# A minibinder for the CdiI immunity protein of Methylocystis echinoides

The starting design is an 83-residue minibinder that lays two helices against a CdiI immunity protein domain-containing protein from Methylocystis echinoides.

Target: MATPKNSPDFDMLTAFFCPYAEEIYGSIENMIDAGWEGLVEGEATRARAFIDDLLSGDYTENDLREVWRKSKAAASPFRGAIGSCRAFLTLMRDRCPESRKDP

Starting design: MKEKLIKEIEKVKKEIEEEKEEYEKTFKEAREKMEKLKKSKDPADKEKYKKKIKKFRKELIKMLRKLAEEYKELAELEEKLAQ

A model of the two together, with the target as the first chain:
């Protein structure tokens, strides 16, 4: 079970993730958007690349959850009824702002 | 007592609203520096804005952790009131 070393840029993104997202941000999606908005251009590019590497690799769900657990997030929004860390990482990547997608 | 719970809930709600306003204000300041960073052509100015943005981000994250704890407290108080 070898997981990649977390990137500082990914950690800065997940630092914006906290419980009570609906109360604080209005939605989980708004929380993700705030995280991306909190990064400068180079940081966002590297964070997106790290997520792409996680999603393209041969990592199990448990591998991805360990990466998340080692990050700076204060919440695991994929615990509970539905969702997976892989699905949440996909949502995060897909919400990366367009200007950050075209380095 | 139910009356004490209601007063405590109102106090926590007020603290939450004040902290949310400060969070939004601080994030607005950070976004303004991000725009200046994007428009700046001088490497020294770019580095200055990056440092300011990093400082604001640390403050924003502290505020988020406090807000999360305050919302947890509010949820617990409201649950007690509903019993």
């Amino acid at each position: 079970m070898a997981t990649p070393k977390n990137s500082p840029d990914f950690d800065m993104l997940t630092a914006f993730f906290c419980p009570y997202a609906e109360e604080i941000y209005g939605s989980i999606e708004n929380m993700i958007d705030a995280g991306w908005e909190g990064l400068v251009e180079g940081e966002a590019t590297r964070a997106r690349a790290f997520i792409d590497d996680l999603l393209s690799g041969d990592y199990t769900e448990n591998d991805l959850r360990e990466v998340w657990r080692k990050s700076k997030a204060a919440a695991s929004p994929f615990r509970g009824a539905i969702g997976s860390c892989r699905a949440f990482l996909t949502l995060m990547r897909d919400r990366c702002p367009e200007s950050r997608k075209d380095p | 007592m139910k009356e004490k719970l209601i007063k405590e809930i109102e106090k926590v709600k007020k603290e939450i609203e004040e902290e949310k306003e400060e969070y939004e204000k601080t994030f607005k300041e950070a976004r303004e520096k991000m725009e200046k960073l994007k428009k700046s052509k001088d490497p020294a100015d770019k580095e200055k804005y990056k440092k300011k943005i990093k400082k604001f981000r640390k403050e924003l994250i502290k505020m988020l952790r406090k807000l999360a704890e305050e919302y947890k407290e509010l949820a617990e108080l409201e649950e007690k009131l509903a019993q």

Binder helix 1 runs past target Glu23, Tyr25 and Glu37 to Val40. Helix 2 covers the target's nonpolar Phe16 and Ile24 and reaches its Tyr20 and Glu43. All structures and binding outcomes here are computed, not measured in an assay.

Each design mutates the baseline, the best design so far.

## 1. R31Q

Binder Arg31 forms a salt bridge with target Glu37. Here is the call for R31Q: predicted binding is far down. Gln31 still hydrogen-bonds to Glu37, but binder Phe27 loses target Phe16 and Gly38. A neutral amide is probably a poor substitute for the charge pair.

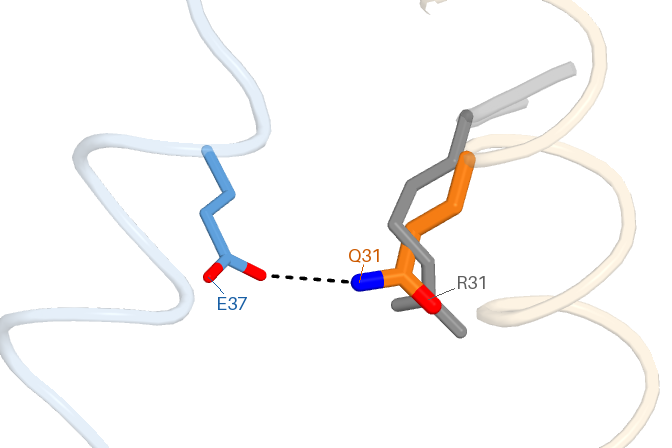
R31Q beside target Glu37, with the old side chain gray, the new one orange and target residues blue. These views use one predicted model apiece and draw its polar contacts as dashes; a bond that most other predictions lack is treated as absent in the text.

## 2. L64R

Binder Leu64 packs against target Phe16 and Tyr25. Basically, L64R pushes predicted binding steeply downward. No reliable bound structure emerges, likely because burying a charge among these rings is costly.

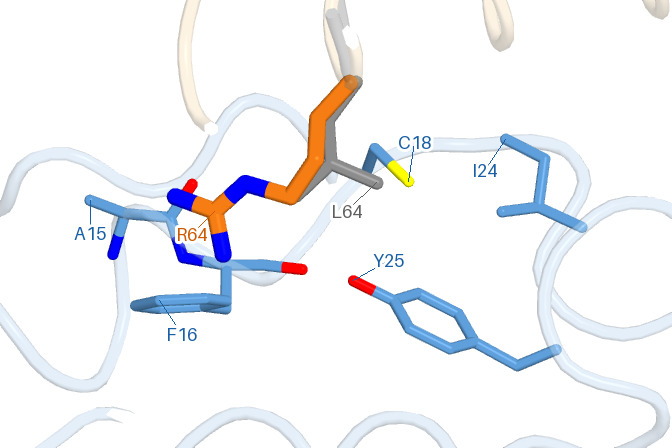
L64R overlaid on the baseline pose, near target Phe16, Ile24 and Tyr25.

## 3. A68M/K72R

Binder Ala68 rests on target Pro19, and binder Lys72 on target Tyr20. With A68M/K72R, the modelled complex seems far more loosely bound. The binder's placement becomes uncertain. Methionine may crowd the target loop, but neither mutation is tested alone.

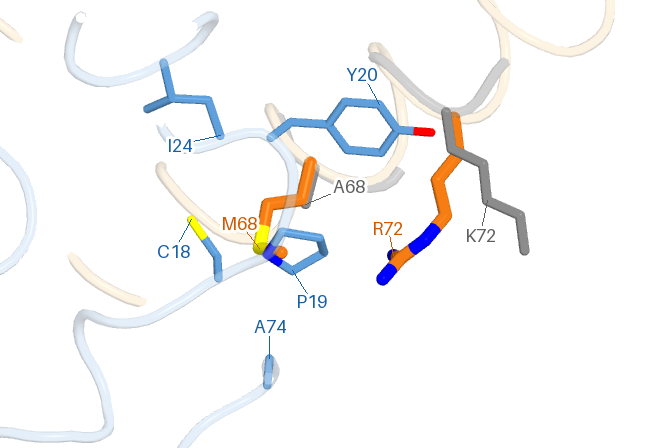
A68M/K72R overlaid on the baseline pose, near target Pro19 and Tyr20.

## 4. R57G

Binder Arg57 touches target Met12, hydrogen-bonds to the Gly38 backbone and pairs with Glu43. The call for R57G is that predicted binding is sharply down. The model settles on no dependable arrangement. Glycine removes the side chain behind these contacts and may also loosen the helix.

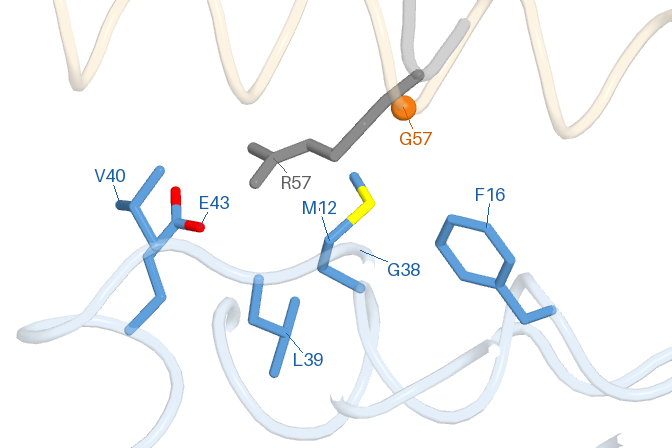
R57G overlaid on the baseline pose, near target Met12, Gly38 and Glu43.

## 5. F27W/I61Y

Binder Phe27 lies against target Phe16, Ala34, Glu37 and Gly38, while binder Ile61 meets target Ala15. Basically, F27W/I61Y pushes expected binding far downward. The binder cannot be placed convincingly, perhaps because one or both larger side chains do not fit.

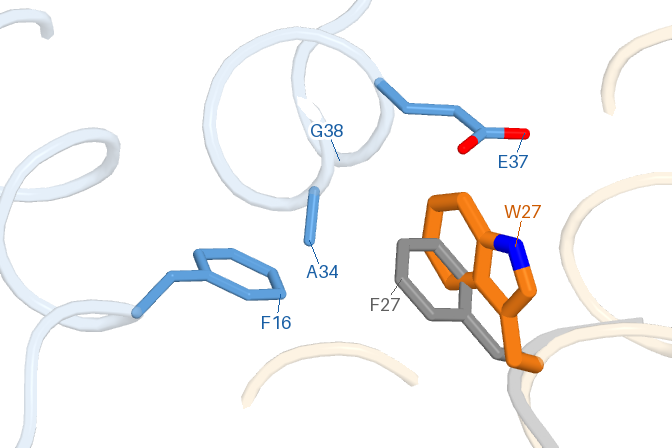
F27W overlaid on the baseline pose, near target Phe16, Ala34, Glu37 and Gly38.

## 6. L60A/Y71H

Binder Leu60 grazes target Phe16. Binder Tyr71 covers target Tyr20, Glu23 and Ile24 and hydrogen-bonds to the Glu23 backbone. With L60A/Y71H, the predicted complex seems much more loosely bound. Its geometry is unresolved. Both side chains shrink, so lost packing at either could be responsible.

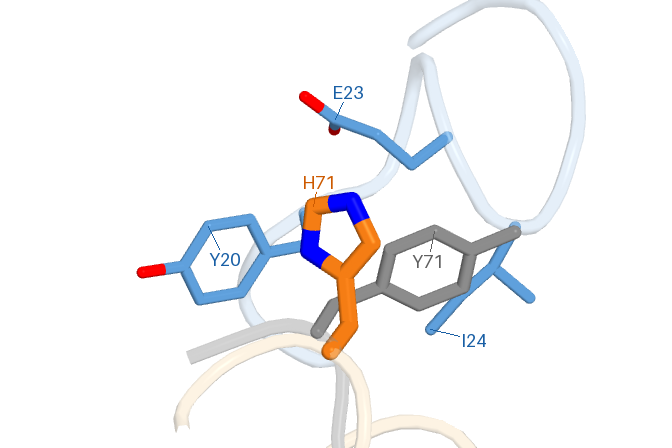
Y71H overlaid on the baseline pose, near target Tyr20, Glu23 and Ile24.

## 7. R31Q/M34L

Binder Arg31 pairs with target Glu37, and binder Met34 packs against target Glu37 and Gly38. Here is the call for R31Q/M34L: computed binding is far down. Both new residues only brush Glu37, and binder Lys20 loses its bond to the target Glu23 backbone. R31Q is costly by itself, so leucine's share is unclear.

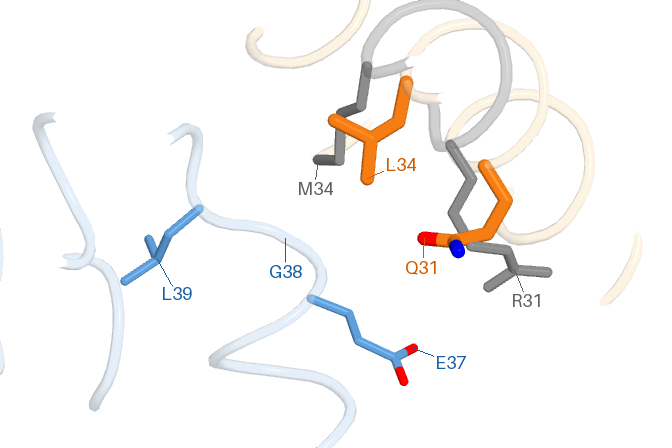
R31Q/M34L beside target Glu37, Gly38 and Leu39.

## 8. L37V

Binder Leu37 leans on target Val40. Basically, L37V pushes predicted binding downward. Val37 makes no lasting target contact, probably because it is too short to reach.

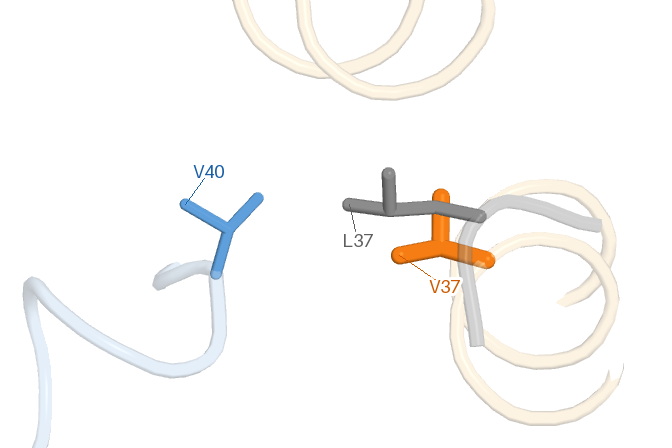
L37V beside target Val40.

## 9. F27L

Binder Phe27 contacts target Phe16, Ala34, Glu37 and Gly38. With F27L, the modelled complex seems more tightly bound, and this becomes the baseline.

Leu27 has no persistent target contact. Binder Tyr23 loses its hold on target Tyr25, and binder Met34 leaves target Gly38, while binder Arg57 gains target Phe16. These contacts do not explain the improvement, though the smaller side chain may relieve crowding.

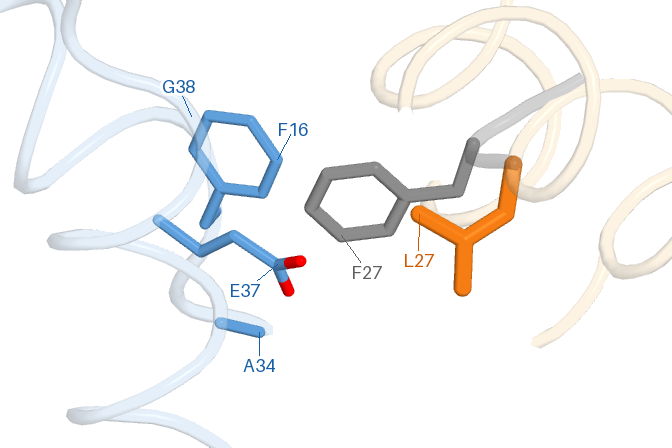
F27L near target Phe16, Ala34, Glu37 and Gly38.

## 10. M34K/K50Y

In this baseline, binder Met34 touches target Glu37, and binder Lys50 forms a salt bridge with target Glu41. The call for M34K/K50Y is that predicted binding is up. Both mutations join F27L in the baseline.

Lys34 hydrogen-bonds to the backbone of target Glu37 and Leu39. Tyr50 packs against target Val40 and Glu43 and hydrogen-bonds to the latter. Binder Arg31 and Leu37 also gain packing on target Glu37 and Val40, respectively. Lysine suits exposed carbonyls, and tyrosine offers both a ring and a hydroxyl, but the credit cannot be divided.

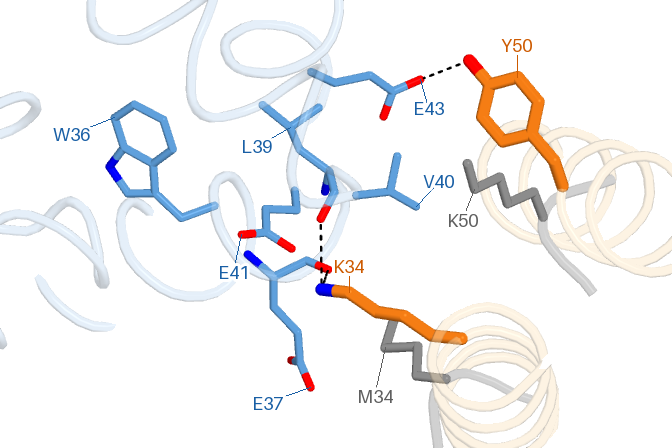
M34K/K50Y beside target Glu37, Leu39, Val40, Glu41 and Glu43.

## 11. K20R/L64W

Binder Lys20 bonds to the target Glu23 backbone, and binder Leu64 sits on target Phe16 and Tyr25. Basically, K20R/L64W pushes predicted binding steeply downward. Both new residues add target Ile24, and Trp64 hydrogen-bonds to Tyr25, but binder Arg65 loses target Ala15 and Ala74. The bulky ring may displace helix 2, although K20R could contribute.

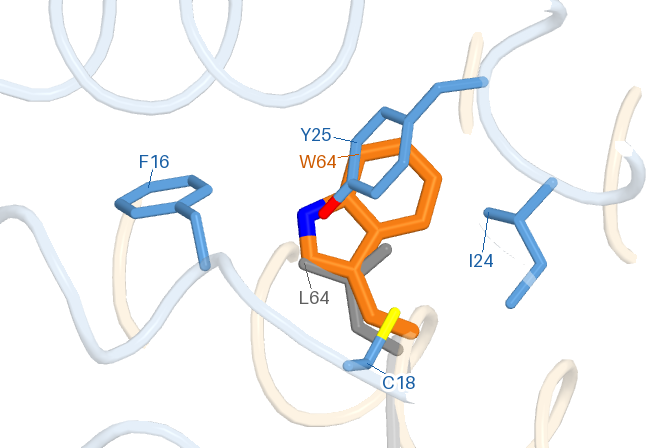
L64W among target Phe16, Cys18, Ile24 and Tyr25.

## 12. Y23F/L67I

Binder Tyr23 now only skims target Tyr25, while binder Leu67 packs against target Ile24. With Y23F/L67I, the computed complex seems more loosely bound. Phe23 has no stable target contact, Ile67 keeps Ile24, and binder Leu60 gains target Phe16. These small shifts leave the cause unclear.

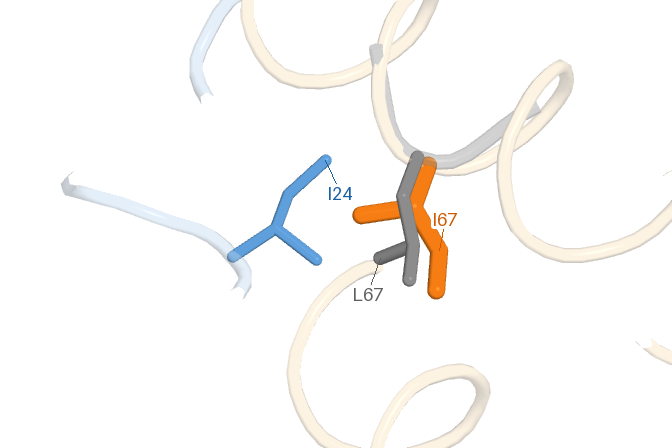
L67I beside target Ile24.

## 13. R31Q/L64Y

Binder Arg31 packs and pairs with target Glu37, and binder Leu64 contacts target Phe16 and Tyr25. Here is the call for R31Q/L64Y: expected binding is far down. Gln31 disengages, though binder Lys34 takes over the salt bridge. Tyr64 adds target Ile24, but binder Leu37 and Ile53 lose target Val40. Lost charge and added bulk may both matter.

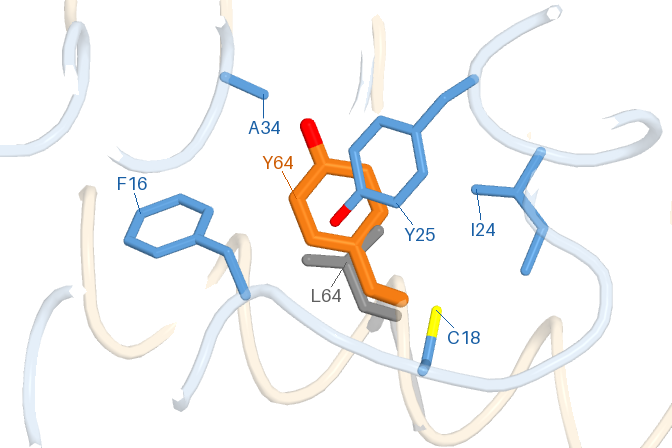
L64Y among target Phe16, Ile24 and Tyr25.

## 14. L64F

Binder Leu64, against target Phe16 and Tyr25, changes alone here. Basically, L64F pushes predicted binding far downward. Phe64 adds target Ile24, yet binder Leu37 and Tyr50 lose packing on target Val40 and Glu43, respectively. Since phenylalanine is also nonpolar, the likely problem is size or shape, consistent with the tryptophan and tyrosine designs.

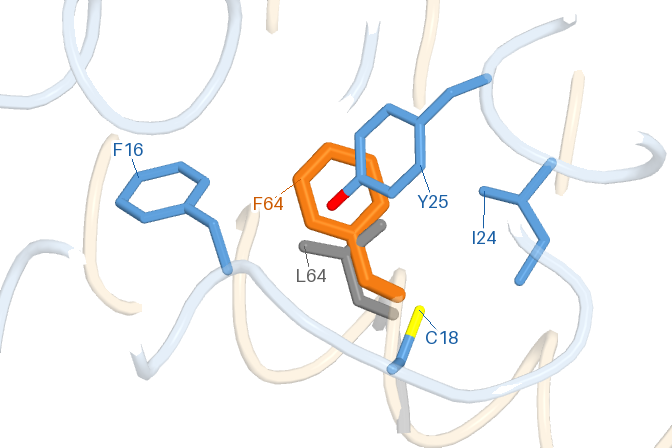
L64F among target Phe16, Cys18, Ile24 and Tyr25.

## 15. F56K

Binder Phe56 has no regular contact with the target. With F56K, the modelled complex seems about as tightly bound, and the mutation is not kept. Lys56 also stays clear of the target, which probably explains the tolerance.

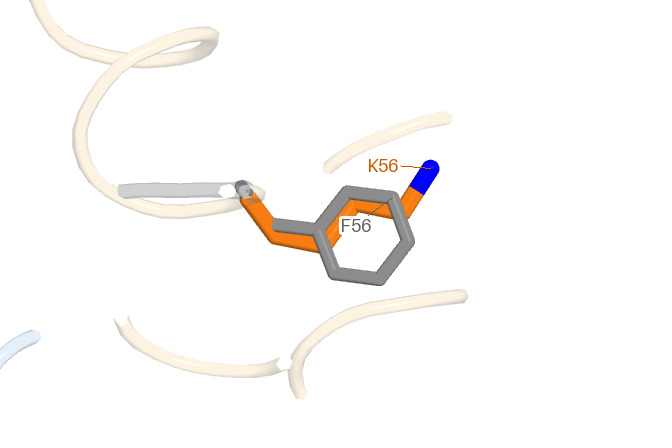
F56K, with no target residue close enough to draw.

## 16. R57K/A68V

Binder Arg57 packs against target Met12, Phe16 and Gly38 and bonds to the Gly38 backbone and Glu43. Binder Ala68 lightly touches target Cys18, Pro19, Tyr20 and Ile24. The call for R57K/A68V is that predicted binding is sharply down.

Lys57 keeps all of those partners except Phe16. Val68 presses on Cys18, Pro19 and Tyr20, and binder Arg65 loses its backbone bonds to target Ala15 and Lys72. Crowding at position 68 would fit the A68M/K72R design too, but neither design isolates it.

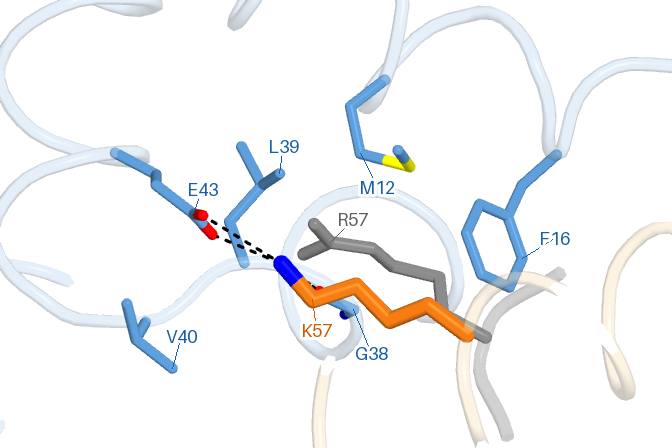
R57K near target Met12, Phe16, Gly38 and Glu43.

## 17. Y71K

Binder Tyr71 spans target Tyr20, Glu23 and Ile24 and bonds to the Glu23 backbone. Basically, Y71K pushes predicted binding downward. Lys71 touches the same residues and forms a salt bridge with Glu23, but both it and binder Lys20 now lack the backbone bond. An exposed charge pair apparently cannot replace the ring and those bonds.

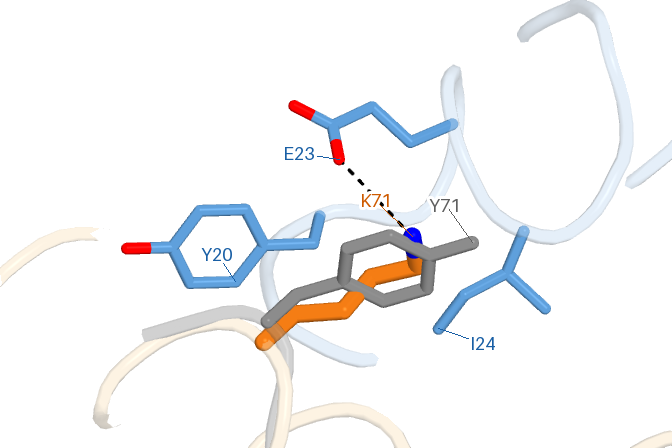
Y71K beside target Tyr20, Glu23 and Ile24.

## 18. R57V

Binder Arg57 links target Met12, Phe16, Gly38 and Glu43. With R57V, the predicted complex seems more loosely bound. Val57 keeps only packing on Phe16 and Gly38. Binder Lys54 takes over the Gly38 backbone bond and the Glu43 salt bridge, which may cushion the loss.

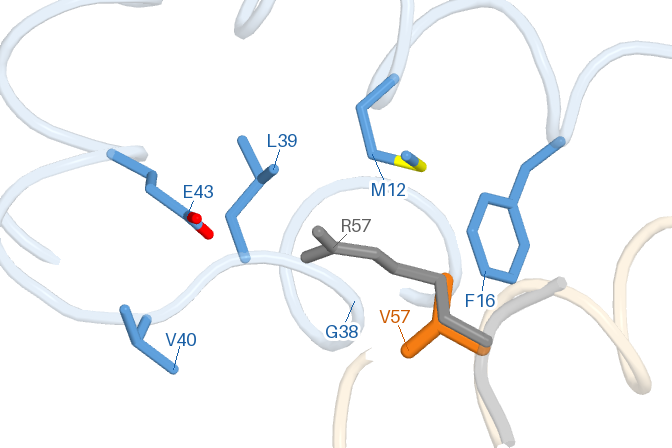
R57V near target Met12, Phe16, Gly38 and Glu43.

## The best design

Design 10 is the best overall. It carries F27L/M34K/K50Y and is predicted to bind far better than the start, with a confidently modelled interface.

Final design: MKEKLIKEIEKVKKEIEEEKEEYEKTLKEAREKKEKLKKSKDPADKEKYYKKIKKFRKELIKMLRKLAEEYKELAELEEKLAQ

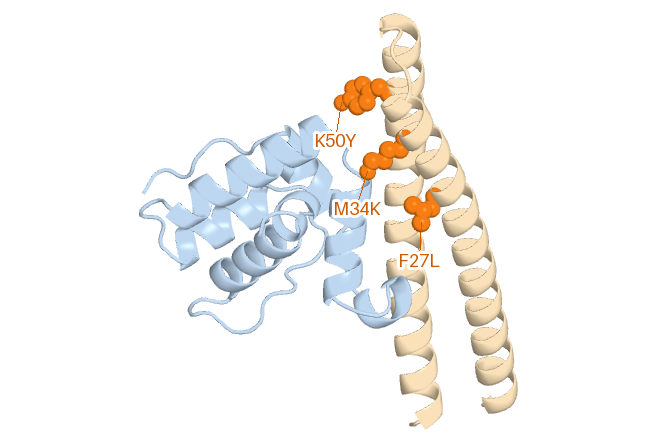
The final complex, with the target pale blue, the binder pale orange and the mutated side chains as orange spheres.

## What this target wants

Around target Phe16, Ile24 and Tyr25, the predictions favor moderately sized nonpolar side chains. Binder position 64 prefers leucine to a charge or a ring, and position 27 prefers leucine to phenylalanine. Keeping Ala68 small also looks prudent, though that evidence comes from paired mutations.

Near target Glu37 through Glu43, they favor long side chains that combine packing with polar bonds: binder Arg31 and Arg57, plus Lys34 and Tyr50 as a pair. Binder Leu37 supplies the reach to target Val40. At the other end, binder Tyr71 suits target Tyr20, Glu23 and Ile24, and the best design retains backbone hydrogen bonds from binder Lys20 and Arg65.

The predictions argue against neutralizing binder Arg31, shortening Arg57 or Leu37, replacing Tyr71 with lysine, or enlarging Leu64 just to gain contacts.